# Design review of a minibinder against a Nocardia ESAT-6-like protein

The target is an ESAT-6-like protein from Nocardia.

Target sequence: MVDYSRDFAFDIDELDQLISRSDGFIGFLADSLDGINNRIATIQQNWHGSAAVAQEDAYREWASGAAAVIDGLTQMYNAAVTARDAYSQAADTNLRMSGG

Starting binder sequence: MSEEEKLEKEMEELVEALSDLLKELKKYKKKATSKEFKEKIKGKSVEEVIEVVEEVLSDEYKKELKKKFKKVIKKLKKIAPDEEVEELEKVVEQ

In silico complex, binder last:
Amino acid sequence: MVDYSRDFAFDIDELDQLISRSDGFIGFLADSLDGINNRIATIQQNWHGSAAVAQEDAYREWASGAAAVIDGLTQMYNAAVTARDAYSQAADTNLRMSGG
Amino acid sequence: MSEEEKLEKEMEELVEALSDLLKELKKYKKKATSKEFKEKIKGKSVEEVIEVVEEVLSDEYKKELKKKFKKVIKKLKKIAPDEEVEELEKVVEQ
Repeated sequence: MVDYSRDFAFDIDELDQLISRSDGFIGFLADSLDGINNRIATIQQNWHGSAAVAQEDAYREWASGAAAVIDGLTQMYNAAVTARDAYSQAADTNLRMSGG
Repeated sequence: MSEEEKLEKEMEELVEALSDLLKELKKYKKKATSKEFKEKIKGKSVEEVIEVVEEVLSDEYKKELKKKFKKVIKKLKKIAPDEEVEELEKVVEQ
């Protein structure tokens, strides 16, 4: 007979670890991309030659795209947390009903 | 080649490196917001959720992503080296 309570606890632990990894990865990306954006802004402020003007749209598009990526990963993170919480609630209900 | 021409070339290469990095980042977004992912999350199977999140967090993608970050940082160091770029390099190499 399969021990469903042990399997559920292991699956929830694995999902919690993945959620934590997702949070860490998103934080790393946010910090790294913010650092890059800040440096680009400094270059744009200090350099006004034709090269800087020609590249302004590309930098803007890059910054917008990077923000959209963070938003998408954050949506995945929130969805995974929501699913994990719903799964944990279902597991608690099943354990109480089984009574032992 | 004049100093201005050298700088223009380096800025063009920075834009290309940023484009490559964004293209790699978009792979993560595409998977994380895909219709397939949203359907699997809706099913609320822990195994399906684990499978999709692990696919997005693939070690293969992270290695390629780090390479693209390092290329961008190398170009930033050539154009405008300072302590902020050195600190950013340390963060990315983590």

Nothing here is measured; every structure and every effect on binding is a computed prediction.

Mutant 1. With V to I at position 46 of the binder, predicted binding comes out stronger than for the starting design. In the binder's third helix, valine rests against target D11, L15 and Y87. Isoleucine trades L15 for target I12 and adds a backbone hydrogen bond to Y87. Its extra carbon probably fills this site better while keeping the branched, nonpolar shape. This mutant becomes the current lead.

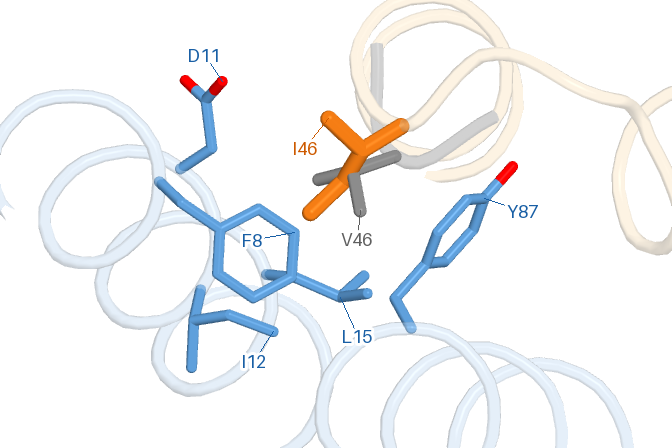
V to I at position 46, with the old side chain in gray, the new one in orange, and target D11, I12, L15 and Y87 in blue. Only one of the repeated predictions is pictured each time, with dashes for its possible hydrogen bonds; the text follows the consensus of the predictions, so the two can differ.

Mutant 2. Versus the current lead, the mutant with Y to W at position 28, I to V at position 46 and L to I at position 57 is predicted to bind far worse. Tryptophan, in the first helix, adds target L29, but valine gives up target I12 and the Y87 hydrogen bond. Binder I57, in the third helix, exchanges target F25 for L18. Undoing the earlier gain likely contributes, though the replacements cannot be separated.

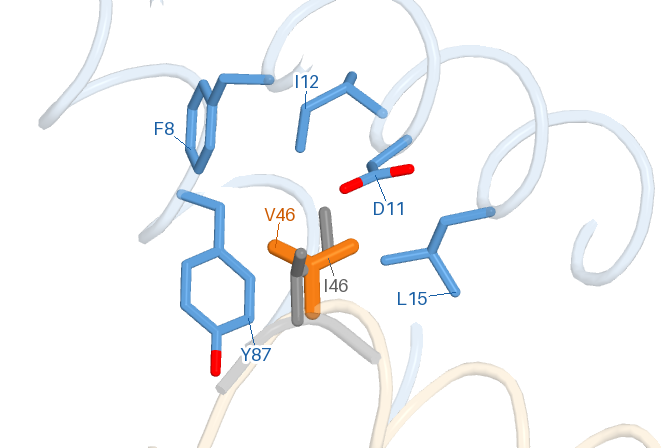
I to V at position 46, beside target F8, D11, I12 and Y87.

Mutant 3. Modelled binding after L to R at position 25, I to V at position 46 and L to V at position 57 is far worse than that of the current lead. No reliable arrangement of the complex emerges. Binder L25 normally lies against target L29, L33 and V69, a nonpolar patch where burying arginine's charge could be costly. The two smaller valines may add to the damage.

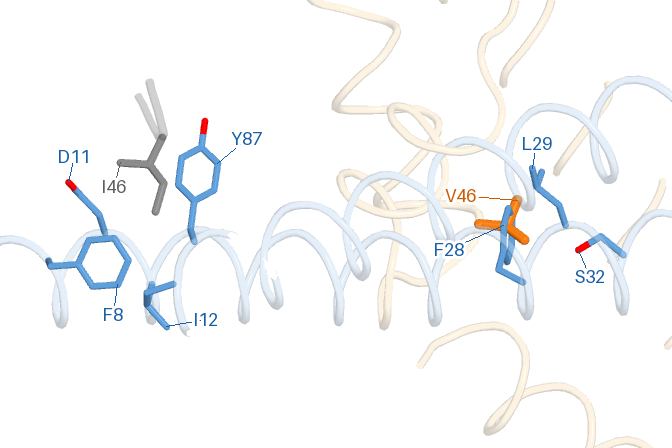
I to V at position 46, overlaid on the earlier pose, with target D11, I12 and Y87.

Mutant 4. With E to A at position 8, Y to W at position 28 and V to A at position 85, computed binding comes out much weaker than for the current lead. The alanines only graze target A51 and R39, which the larger side chains pack against. Tryptophan meets the same target residues as tyrosine, F25 and L73. Thinner packing, an oversized ring or both may be responsible.

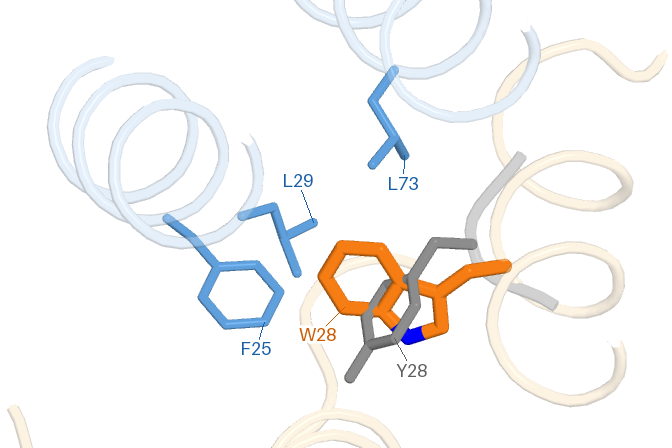
Y to W at position 28, near target F25, L29 and L73.

Mutant 5. Versus the current lead, the mutant with L to I at position 65 is expected to bind about equally well. Leucine, in the fourth helix, touches target F25, whereas isoleucine only brushes target L29. Other binder residues also cover F25, which may make this contact dispensable. The lead keeps leucine.

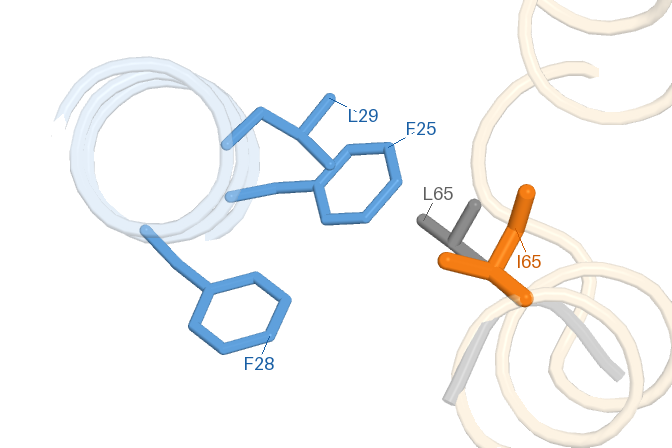
L to I at position 65, with target F25, F28 and L29.

Mutant 6. Predicted binding after E to S at position 84 is on par with that of the current lead. Glutamate, in the fifth helix, forms a salt bridge with target R39, which the short serine hardly reaches. Binder D82 gains packing against R39 and may compensate. The replacement is not carried forward.

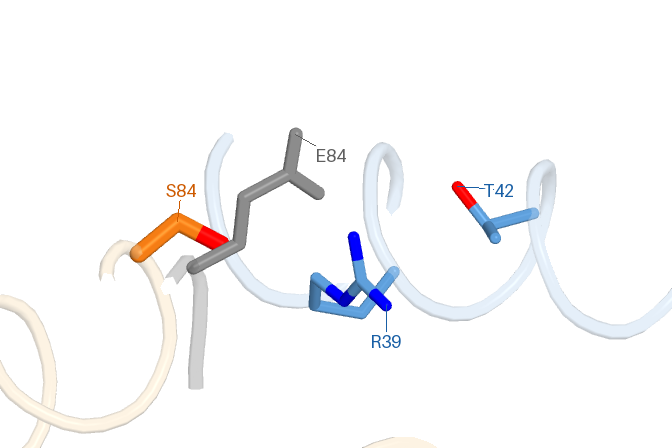
E to S at position 84, near target R39 and T42.

Mutant 7. With K to E at position 62, modelled binding comes out about equal to that of the current lead. Lysine, in the fourth helix, leans on target F25 but sits near the similarly positive target R21. Glutamate removes that repulsion, yet forms no lasting contact of its own, so benefit and loss may cancel. Lysine stays.

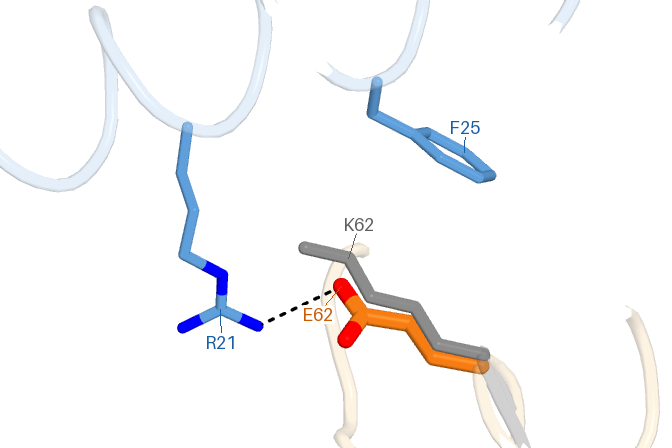
K to E at position 62, with target R21 and F25.

Mutant 8. Versus the current lead, the mutant with L to F at position 25, A to P at position 80 and E to I at position 84 is predicted to bind far worse. It cannot be placed on the target with confidence. Phenylalanine may crowd the leucine site, proline may distort the loop whose backbone bonds to target R39, and isoleucine cannot form the salt bridge to that arginine.

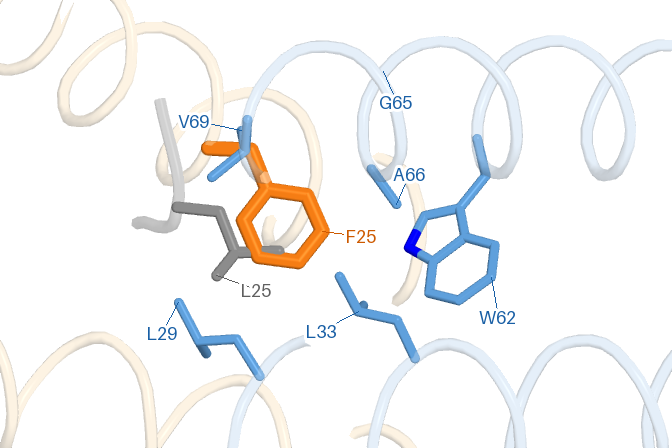
L to F at position 25, among target L29, L33, W62 and V69.

Mutant 9. Computed binding after F to S at position 37 is far worse than that of the current lead. Phenylalanine, in the second helix, packs against target M76; with serine, the complex has no dependable structure. This single replacement suggests that the large nonpolar ring matters, either for covering the methionine or for holding the binder's own helices in place.

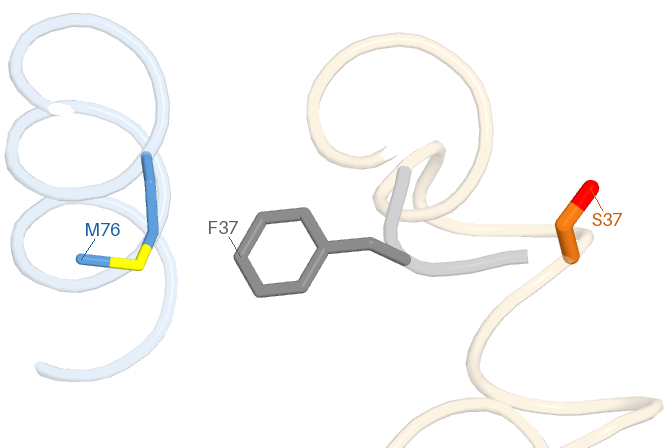
F to S at position 37, overlaid on the earlier pose, beside target M76.

Mutant 10. With M to L at position 11, Y to L at position 28 and A to L at position 80, predicted binding comes out stronger than for the current lead. Binder L11 shifts from target W47 to A51 while keeping A52, and binder L28 retains target F25 but releases L73. In the loop, L80 loses alanine's backbone hydrogen bond to target R39 but spreads across R39, I43 and W47, and binder I79 also reaches W47. Broader nonpolar coverage plausibly outweighs the lost polar contacts, although no replacement can be credited alone. All three join I46 in the new lead.

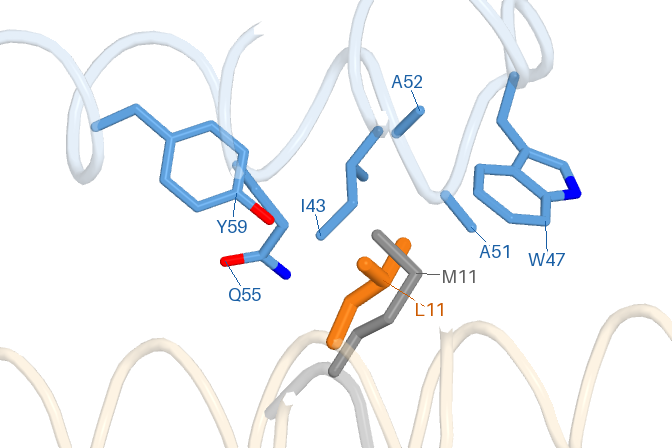
M to L at position 11, near target W47, A51 and A52.

Mutant 11. Versus the current lead, the mutant with S to A at position 45, L to M at position 65 and L to I at position 88 is expected to bind far worse. Methionine adds target L29, but binder positions 45 and 46 lose their backbone hydrogen bonds to target Y87. In the fifth helix, I88 holds none of leucine's contacts with target S32, G35, I36 and R39. Branching closer to the backbone may fit that surface poorly.

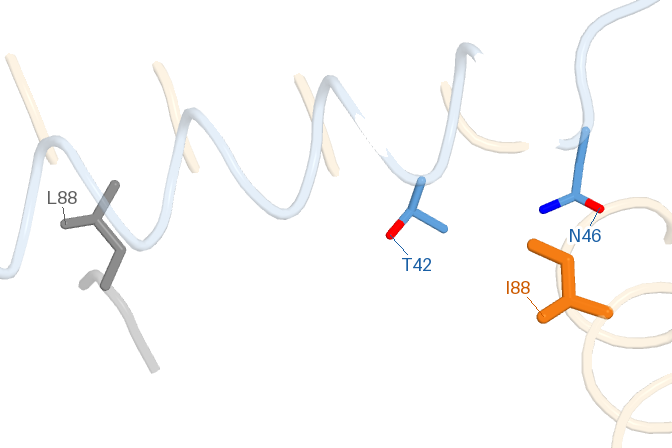
L to I at position 88, with the old binder overlaid on the new pose and target T42 and N46 shown.

Mutant 12. Modelled binding after I to K at position 50 is on par with that of the current lead. At this third-helix site, lysine drops target D11, keeps E14, L15 and L18, and forms a salt bridge with E14. Binder S45 and I46 meanwhile lose their hydrogen bonds to target Y87, perhaps offsetting the favorable charge pair. The lead is unchanged.

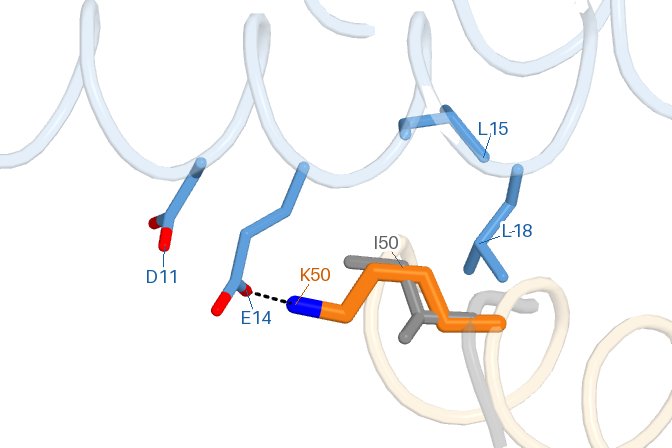
I to K at position 50, facing target D11, E14, L15 and L18.

Mutant 13. With L to E at position 18, K to F at position 44 and L to W at position 57, computed binding comes out weaker than for the current lead. Phenylalanine adds packing against target A86 and Y87, while tryptophan hydrogen bonds to target S22 and reaches I26, L73 and M76. Glutamate, however, takes leucine's place among target I40, Y59 and W62. Burying a charge there may cost more than the new contacts return.

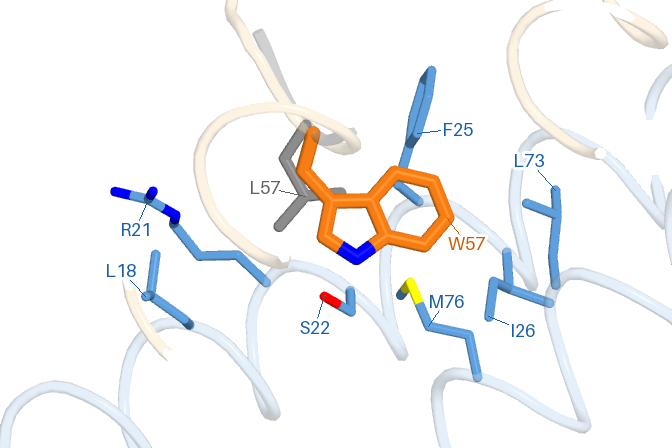
L to W at position 57, among target S22, F25, I26, L73 and M76.

Mutant 14. Versus the current lead, the mutant with L to M at position 21, L to F at position 25 and S to V at position 45 is predicted to bind far worse. In the lead, both leucines touch target W62 and the serine's backbone bonds to target Y87. The mutant's placement is too uncertain to read new contacts. Phenylalanine at position 25 is a suspect shared with mutant 8, but neither mutant isolates it.

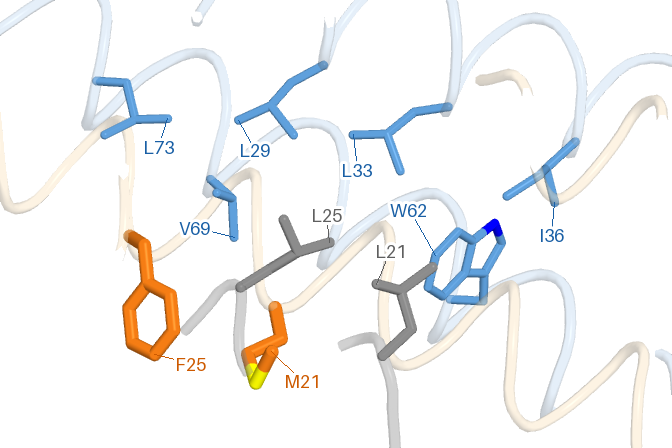
L to F at position 25 and L to M at position 21, overlaid on the earlier pose, with target L29, L33, W62 and V69.

Mutant 15. Expected binding after L to M at position 22 is level with that of the current lead. In the first helix, methionine keeps leucine's contacts with target W62 and G65 and adds A66, while binder L21 loses touch with W62. The site seems to accept either nonpolar chain, and leucine is retained.

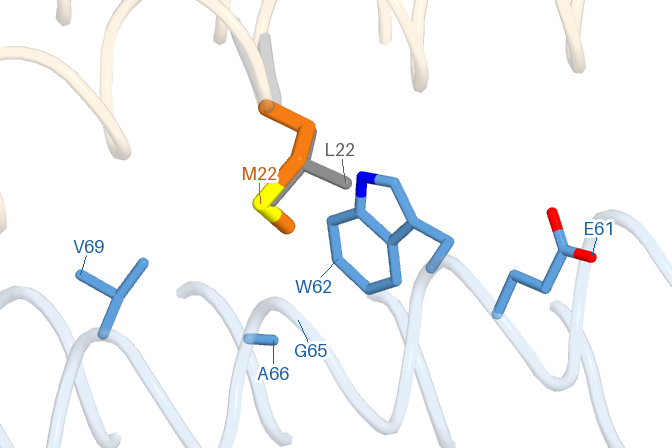
L to M at position 22, near target W62, G65 and A66.

Mutant 16. With I to S at position 50, predicted binding comes out about equal to that of the current lead. Isoleucine lies against target D11, E14, L15 and L18, whereas serine merely skims the two leucines. Binder I46 also loses its hydrogen bond to target Y87. The contacts do not explain this tolerance. The lead keeps isoleucine.

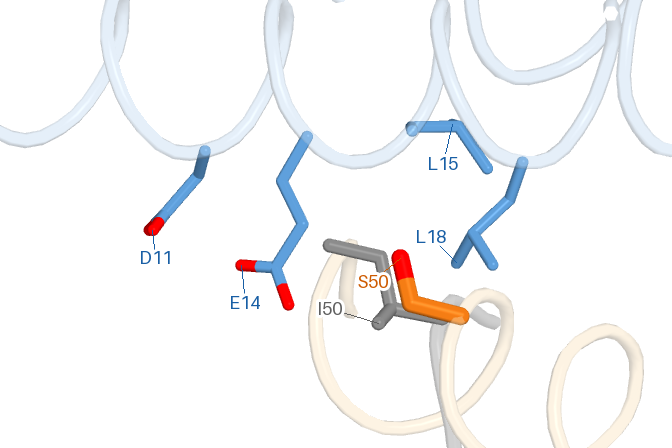
I to S at position 50, with target D11, E14, L15 and L18.

Mutant 17. Versus the current lead, the mutant with L to Y at position 18, I to D at position 50 and L to F at position 88 is modelled to bind far worse. The binder shifts on the target. Tyrosine exchanges target I40 for A58, and neither aspartate nor phenylalanine holds a stable contact. The rings may be too bulky for the leucine sites, and target D11 and E14 may repel the aspartate.

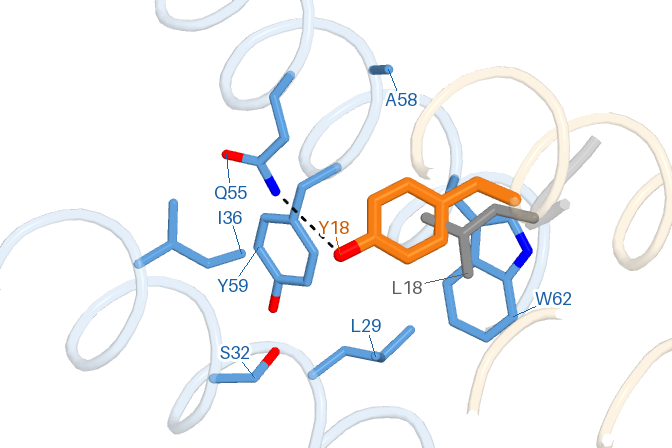
L to Y at position 18, with the old binder overlaid on the new pose and target A58, Y59 and W62 shown.

Mutant 18. Computed binding after E to F at position 4 is on par with that of the current lead. Glutamate, near the start of the first helix, has no persistent partner on the target. Phenylalanine reaches target A51, but binder L11 loses target A52 and binder L80 loses target W47. Packing appears simply to be redistributed, and the replacement is not kept.

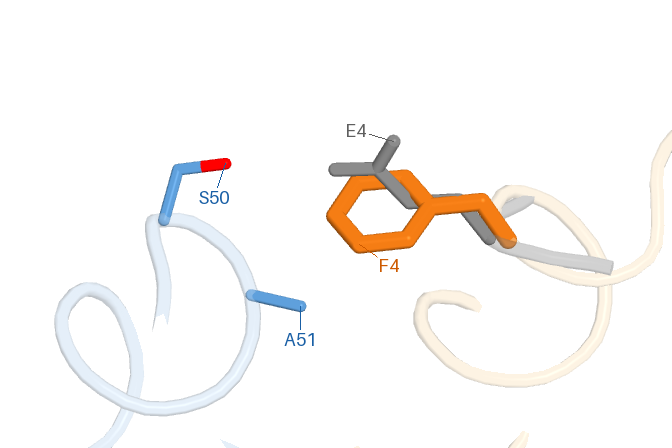
E to F at position 4, near target S50 and A51.

The best design overall is mutant 10, predicted to bind far better than the starting design and with a confidently modelled interface. It carries M to L at position 11, Y to L at position 28, V to I at position 46 and A to L at position 80.

Final binder sequence: MSEEEKLEKELEELVEALSDLLKELKKLKKKATSKEFKEKIKGKSIEEVIEVVEEVLSDEYKKELKKKFKKVIKKLKKILPDEEVEELEKVVEQ

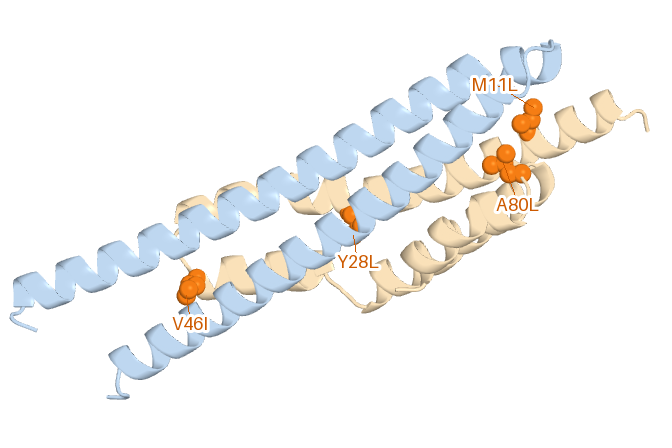
The final complex, with the target in pale blue, the binder in pale orange and the side chains that differ from the start as orange spheres.

The predictions favor a binder that covers this target's helices with well-fitted nonpolar side chains. Binder L18, L21, L22 and L25 gather around target W62; binder L28 and L57 cover target F25; and binder F69 and L88 lie against target S32 and I36. Single replacements support isoleucine over valine at position 46, beside target I12 and Y87, and phenylalanine over serine at position 37, against target M76. Leucines at positions 11, 28 and 80 are favored as a set, with the last extending over target I43 and W47.

There is more freedom at binder positions 4, 22, 50, 62, 65 and 84, where the single replacements tried leave predicted binding about the same. Adding a salt bridge to target E14 or relieving the repulsion at target R21 brings no net gain, and extra contacts alone do not assure one.

The predictions disfavor designs with a charge or an aromatic ring at binder position 18 or 25, tryptophan at position 28, or the substitutes tried for leucine at positions 57 and 88. These warnings rest on combined replacements, so each is tentative, but together they favor keeping leucine where it already fits.